The target is an antibiotic biosynthesis monooxygenase from Pseudomonadota, with this sequence: MSGNADSRIHPDGAIAVIFAAQHSGSDAEAYGVMAEAMDALAARQPGYLGMDHAGSEGGFGITVSYWADDASARAWRDNPEHRAAREAGRDRWYDRYTLHVARIERGYAWP

Its binding site is mostly helical. Between target E29 and R44, nonpolar residues such as V33, M34, A37 and L41 lie among charged ones, with target D27, E81 and R92 nearby.

A 64-residue minibinder meets this site with helices 1 and 2. Its starting sequence is: SIEDDARLIATSKEAIPILKRLIANSTDRQEKAELKANLRRTQRRLRGGQAAYPRHLREQRARQ

Here is the predicted structure of the unmutated complex.
Amino acid sequence: MSGNADSRIHPDGAIAVIFAAQHSGSDAEAYGVMAEAMDALAARQPGYLGMDHAGSEGGFGITVSYWADDASARAWRDNPEHRAAREAGRDRWYDRYTLHVARIERGYAWP
Amino acid sequence: SIEDDARLIATSKEAIPILKRLIANSTDRQEKAELKANLRRTQRRLRGGQAAYPRHLREQRARQ
């Protein structure tokens, strides 16, 4: 049976990587530069399904990336360029963050 | 700040080859256009940091 046609709805069993961070306010332009490059790189990785971003005026933001399976999400975590970017910026760009890996059980969209 | 501009320069220099590689490998017209826009923004930020960094040093020395 074919999957749903709406690209906003990811297949059952897809992986959501949920990154919630309080930005420090330091190096905001450098952060923006690297974040844009990493988003572009992520979009080319095997198993990439999509990404959502939301931010707030106070600097708290959430990024959710979606992956076909856990192996794809782990491969992106371990991508040398992504790892290097993450390690270079961890103490500069964030006061605190959490990361959760979740499996999608179902989805729908409105409209 | 001098440190912010130095970091912007370094980060922009790291991002540019990644973006250029993605552009070279893209086969989708719209994706390529978006990547080129990203690259142009990144190059502009690099040039801005490079221009600001020498000015900061002159201003710092003038205060001494």

All structures and binding effects described here come from computation, and none is an experimental result. Each design is made from, and compared with, the best one so far, called the parent.

Q: What does S26W, in a binder loop, do to the starting design?

A: Predicted affinity is far lower. Binder S26 only grazes target R44, and with tryptophan there is no reliable bound structure. The loop may lack room for so large a ring, though the contacts do not establish this.

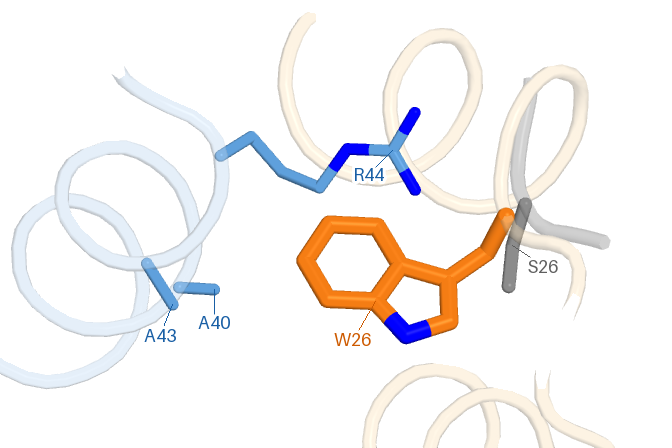
S26W is overlaid on the parent's pose near target A40, A43 and R44, with the old side chain gray, the new one orange and target residues blue. The close-ups each come from a single predicted structure, whose polar contacts are dashed; the discussion ignores those that don't recur across predictions.

Q: How does I18Y, in binder helix 1, fare?

A: It underperforms badly in silico. Binder I18 rests against target L41 and E81, whereas the tyrosine design cannot be placed with confidence. A longer, rigid ring with a polar tip probably fits this space poorly.

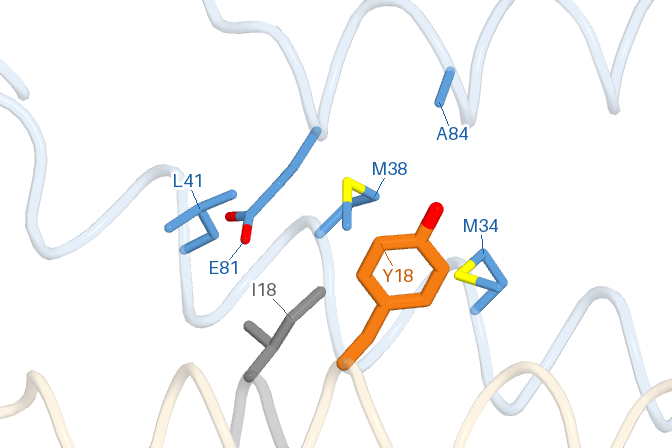
I18Y is shown with target M34, M38, L41, E81 and A84.

Q: What is the effect of R21K, also in helix 1?

A: The predicted effect is negative. Binder R21 forms a salt bridge with target E81, but lysine makes no lasting target contact. Both are positive, so arginine's longer reach and broader hydrogen-bonding group seem to matter here.

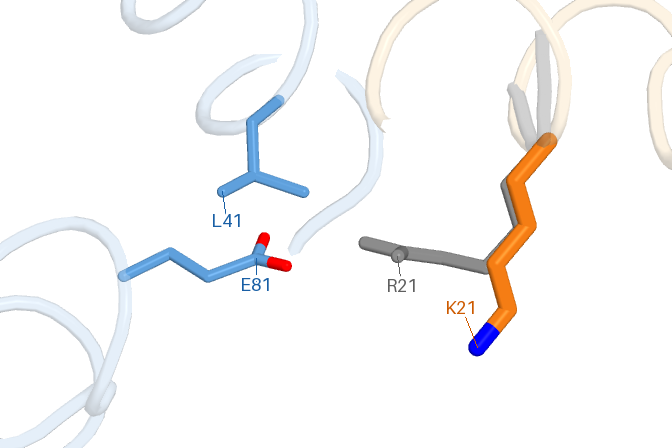
R21K is shown with target L41 and E81.

Q: What happens with T42R, in binder helix 2?

A: It is expected to reduce affinity greatly. Binder T42 brushes target V33, and the arginine design has no dependable binding arrangement. A long, charged side chain may be hard to accommodate beside that nonpolar residue.

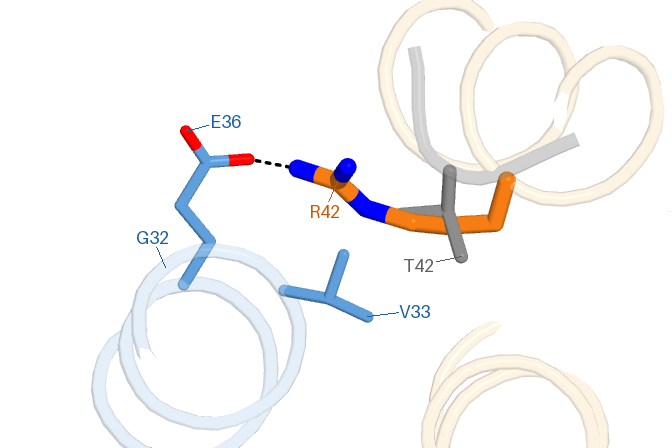
T42R is shown with target G32, V33 and E36.

Q: How do L8R and L22Y act together in helix 1?

A: Predicted affinity is much lower. Binder L8 lies against target E29, and binder L22 against target A40, L41 and R44. Arginine could in principle pair with the glutamate, but no trustworthy complex emerges. Either change could disturb the leucine packing.

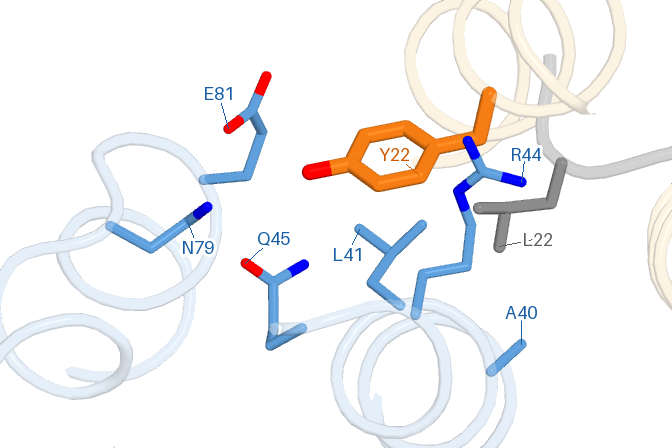
L22Y is shown with target A40, L41, R44, Q45, N79 and E81.

Q: What about R7W in helix 1 with T42F in helix 2?

A: The predicted effect is strongly negative. Binder R7 contacts target D27 and the like-charged R92, while binder T42 skims target V33. The new design removes that charge conflict, yet its placement is uncertain. One or both rings may crowd the interface.

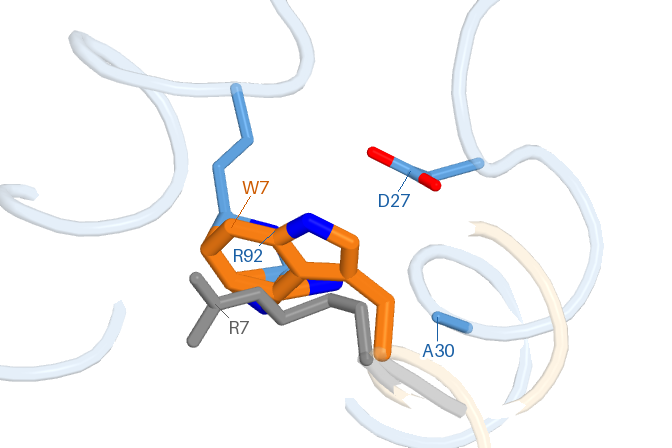
R7W is shown with target D27, A30 and R92.

Q: What follows from E31I, in helix 2?

A: This design falls far short of the parent in silico. Binder E31 makes a salt bridge with target R44, which isoleucine cannot do, and no reliable complex is obtained. The charge pair probably helps anchor this end of the helix.

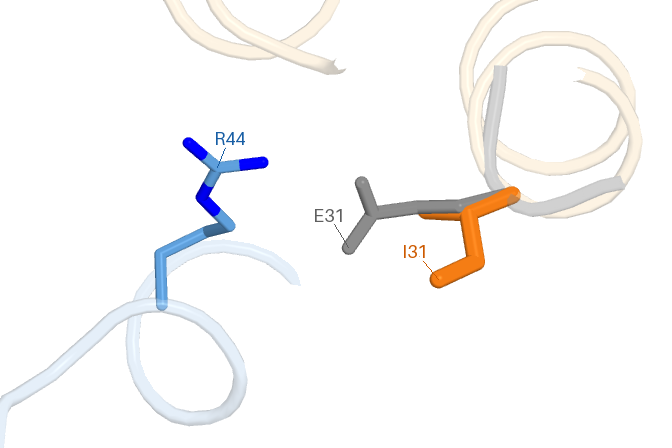
E31I is overlaid on the parent's pose beside target R44.

Q: How does the helix 1 pair R7Q and L8S compare with the parent?

A: Its predicted affinity is far lower. The parent uses R7 against target D27 and R92, and L8 against target E29. The shorter, neutral replacements may give up useful packing, but their contacts are unresolved and their effects cannot be separated.

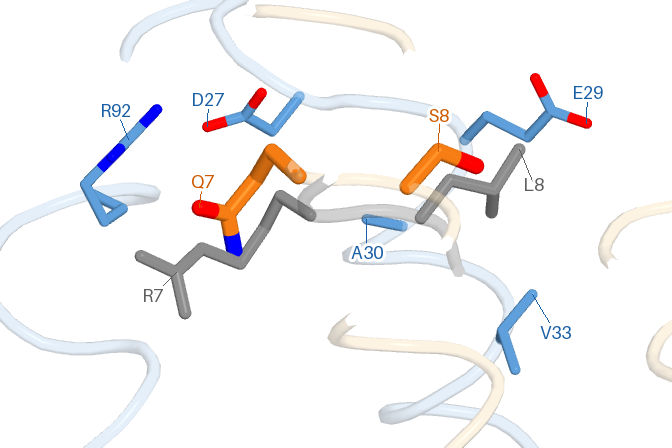
R7Q and L8S are shown with target D27, E29, A30, V33 and R92.

Q: What comes of A15L in helix 1 plus N38D in helix 2?

A: The pair is expected to reduce affinity sharply. Binder A15 lightly touches target V33 and A37, and binder N38 hydrogen-bonds to the backbone of target E36. The new design has no well-defined fit. Leucine may be too large, or aspartate, which lacks asparagine's hydrogen-bond donor, may be repelled by target E36.

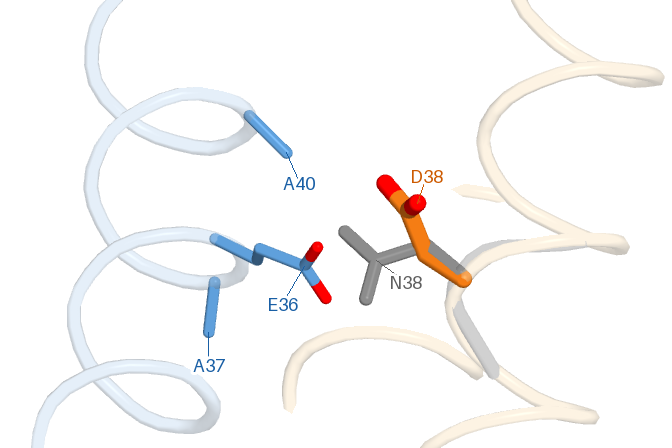
N38D is overlaid on the parent's pose near target E36, A37 and A40.

Q: And A15I in helix 1 with S26V in the loop?

A: The design underperforms by a wide margin in silico. Binder A15 makes only glancing contact with target V33 and A37, as binder S26 does with target R44. With branched replacements, the bound position is unclear. Both sites may need small residues, though neither change is isolated.

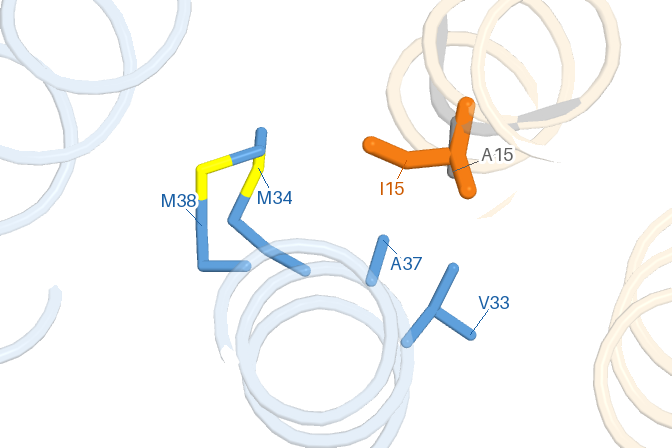
A15I is shown with target V33, M34, A37 and M38.

Q: What is the effect of R45K, in helix 2?

A: Predicted affinity is far higher, and this design replaces the start as the parent. Binder R45 leans on target V33. Lysine keeps that contact, lies along target E29 and forms a salt bridge with it. The shorter side chain apparently places its charge better here, although the same swap loses a salt bridge at binder position 21.

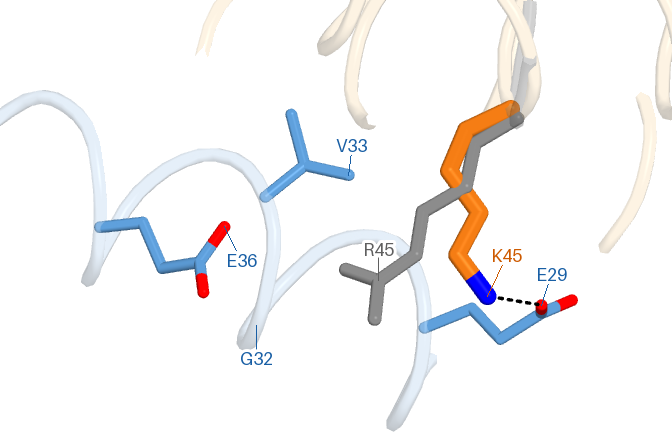
R45K is shown with target E29, G32, V33 and E36.

Q: How does this parent respond to A15K in helix 1 and K45R in helix 2?

A: The predicted effect is strongly negative. The design gives up the lysine that pairs with target E29, and puts a long, charged residue where binder A15 just reaches target V33, M34 and A37. No convincing bound structure results, and both changes plausibly contribute.

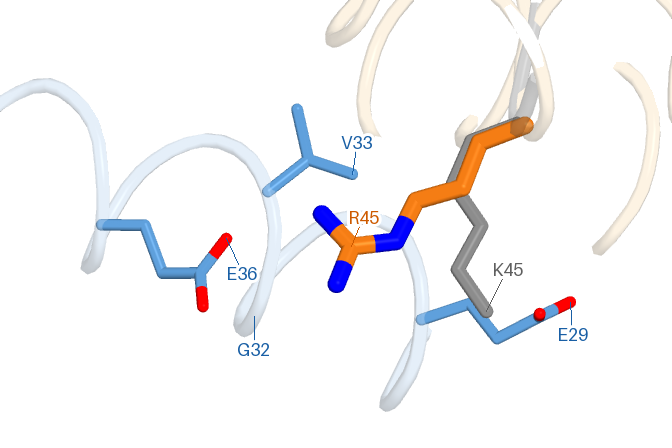
K45R is overlaid on the parent's pose near target E29, G32, V33 and E36.

Q: What do T11F and I18Y do together in helix 1?

A: They are expected to reduce affinity greatly. In this parent, T11 nestles against target A30, V33 and M34, and I18 against target E81. The new design cannot be docked reliably. Since I18Y alone does so poorly in the starting design, this says little about T11F.

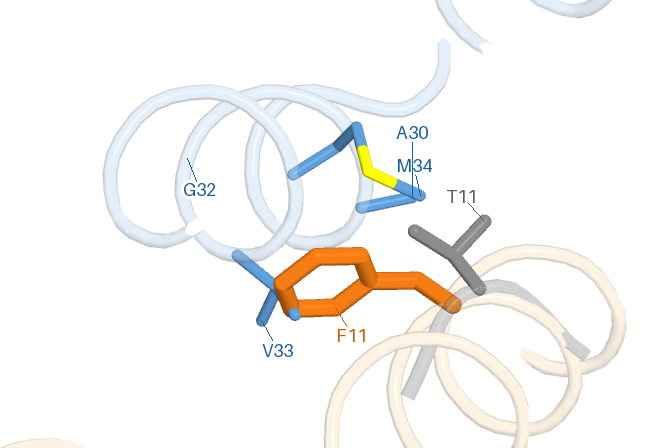
T11F is overlaid on the parent's pose near target A30, G32, V33 and M34.

Q: How about L22F in helix 1 with R41L in helix 2?

A: Predicted affinity is much lower. Binder L22 fits against target A40, L41 and R44, with a backbone hydrogen bond to the last, and binder R41 forms a salt bridge with target E36. The new contacts are uncertain. Crowding by phenylalanine, the lost charge pair or both could be responsible.

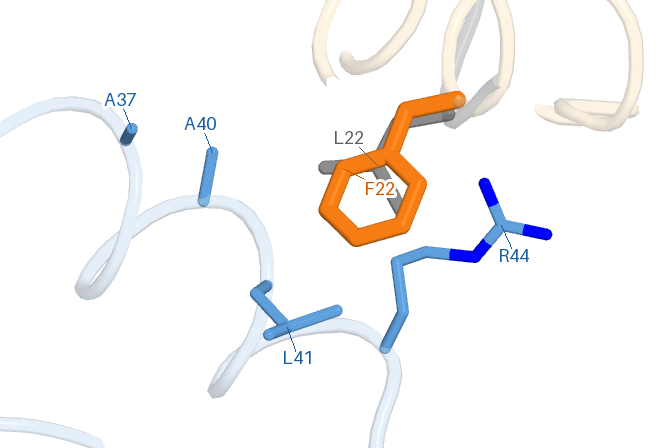
L22F is overlaid on the parent's pose near target A37, A40, L41 and R44.

Q: What happens with D4E and R7S, early in helix 1?

A: The design outperforms the parent in silico and takes its place. Before, binder D4 sits near the like-charged target D27, while binder R7 forms a salt bridge with that aspartate but lies close to the positive target R92. Now binder E4 rests on target D27 and hydrogen-bonds to its backbone, and binder S7 hydrogen-bonds to target D27 and R92. Less repulsion and new hydrogen bonds appear to outweigh the lost salt bridge, with the credit belonging to the pair.

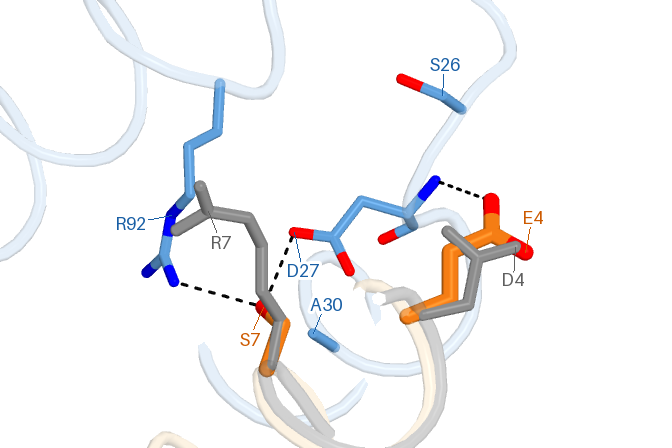
D4E and R7S are shown with target S26, D27, A30 and R92.

Q: What does E34A do in helix 2?

A: Predicted affinity is about the same, and the parent is kept. Neither glutamate nor alanine at this binder position holds a steady target contact, which probably explains the tolerance. Elsewhere, binder E4 comes near the like charge of target D27, at no evident net cost.

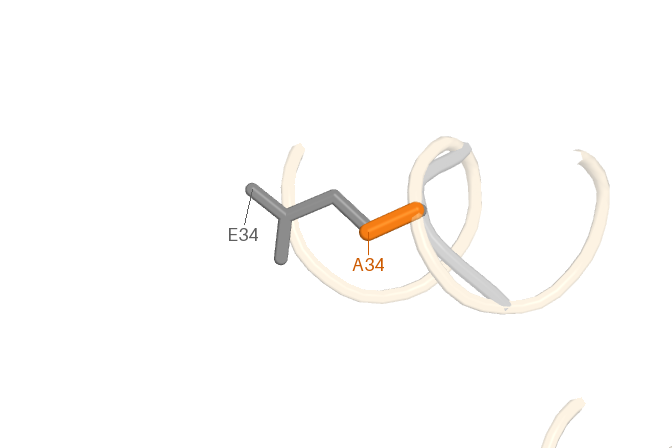
E34A is shown with no target residue close enough to draw.

Q: How do L35M and K45R fare together in helix 2?

A: They underperform in silico. Binder L35 grazes target A40, a contact that methionine loses. Binder R45 still touches target V33, but a hydrogen bond to the backbone of target E29 replaces lysine's salt bridge. Given the result for R45K alone, that loss is a likely cause, though L35M may contribute.

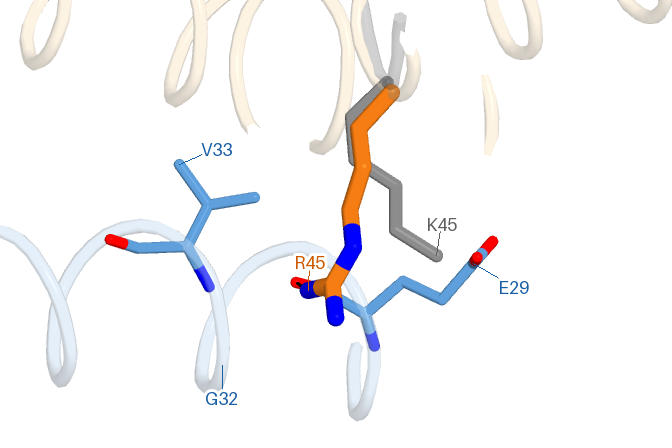
K45R is shown with target E29, G32 and V33.

Q: What is the result of N38I, in helix 2?

A: The predicted effect is roughly neutral, so the change is not carried forward. Binder N38 hydrogen-bonds to the backbone of target E36, whereas isoleucine packs against that residue, and binder L35 gains contact with target R44. The added packing may offset the lost bond.

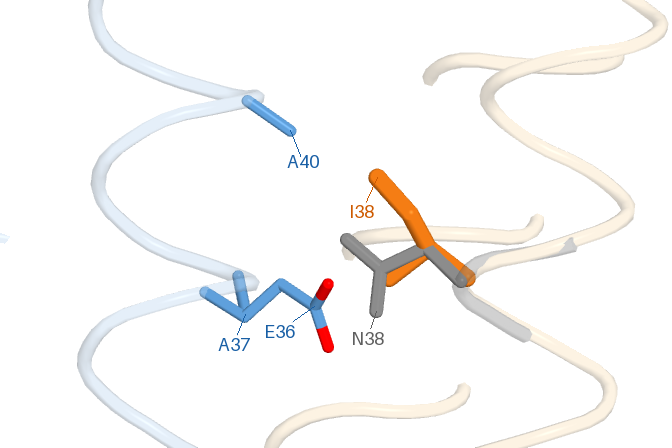
N38I is shown with target E36, A37 and A40.

The best design overall carries D4E, R7S and R45K. It far outperforms the start in silico, and its interface is predicted with confidence. Its sequence is: SIEEDASLIATSKEAIPILKRLIANSTDRQEKAELKANLRRTQRKLRGGQAAYPRHLREQRARQ

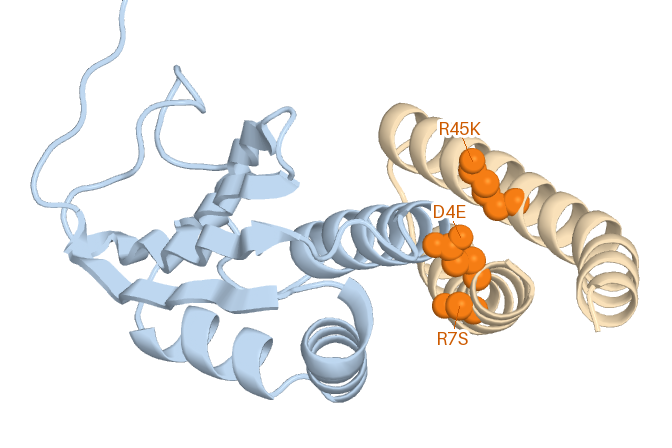
The final complex shows the target in pale blue and the binder in pale orange, with the side chains changed by D4E, R7S and R45K as orange spheres.

Against this target, the predictions favor a closely packed helix 1, with binder L8 on target E29, T11 on target A30, V33, M34 and W93, I18 on target L41 and E81, L19 on target A37, and L22 on target A40, L41 and R44. Around this packing they favor charges of suitable reach: binder R21 for target E81, binder E31 for target R44, binder R41 for target E36 and, notably, binder K45 for target E29. Near target D27 and R92, the preferred binder pair is glutamate at 4 with a small, hydrogen-bonding serine at 7. Binder position 34 tolerates alanine, and 38 accepts asparagine or isoleucine.

The predictions argue against tyrosine at binder position 18, lysine at 21, tryptophan at 26, isoleucine at 31 and arginine at 42 or 45. Larger residues at binder position 15 and aromatic rings at 7, 11, 22 or 42 also look risky, although that evidence comes only from combined changes.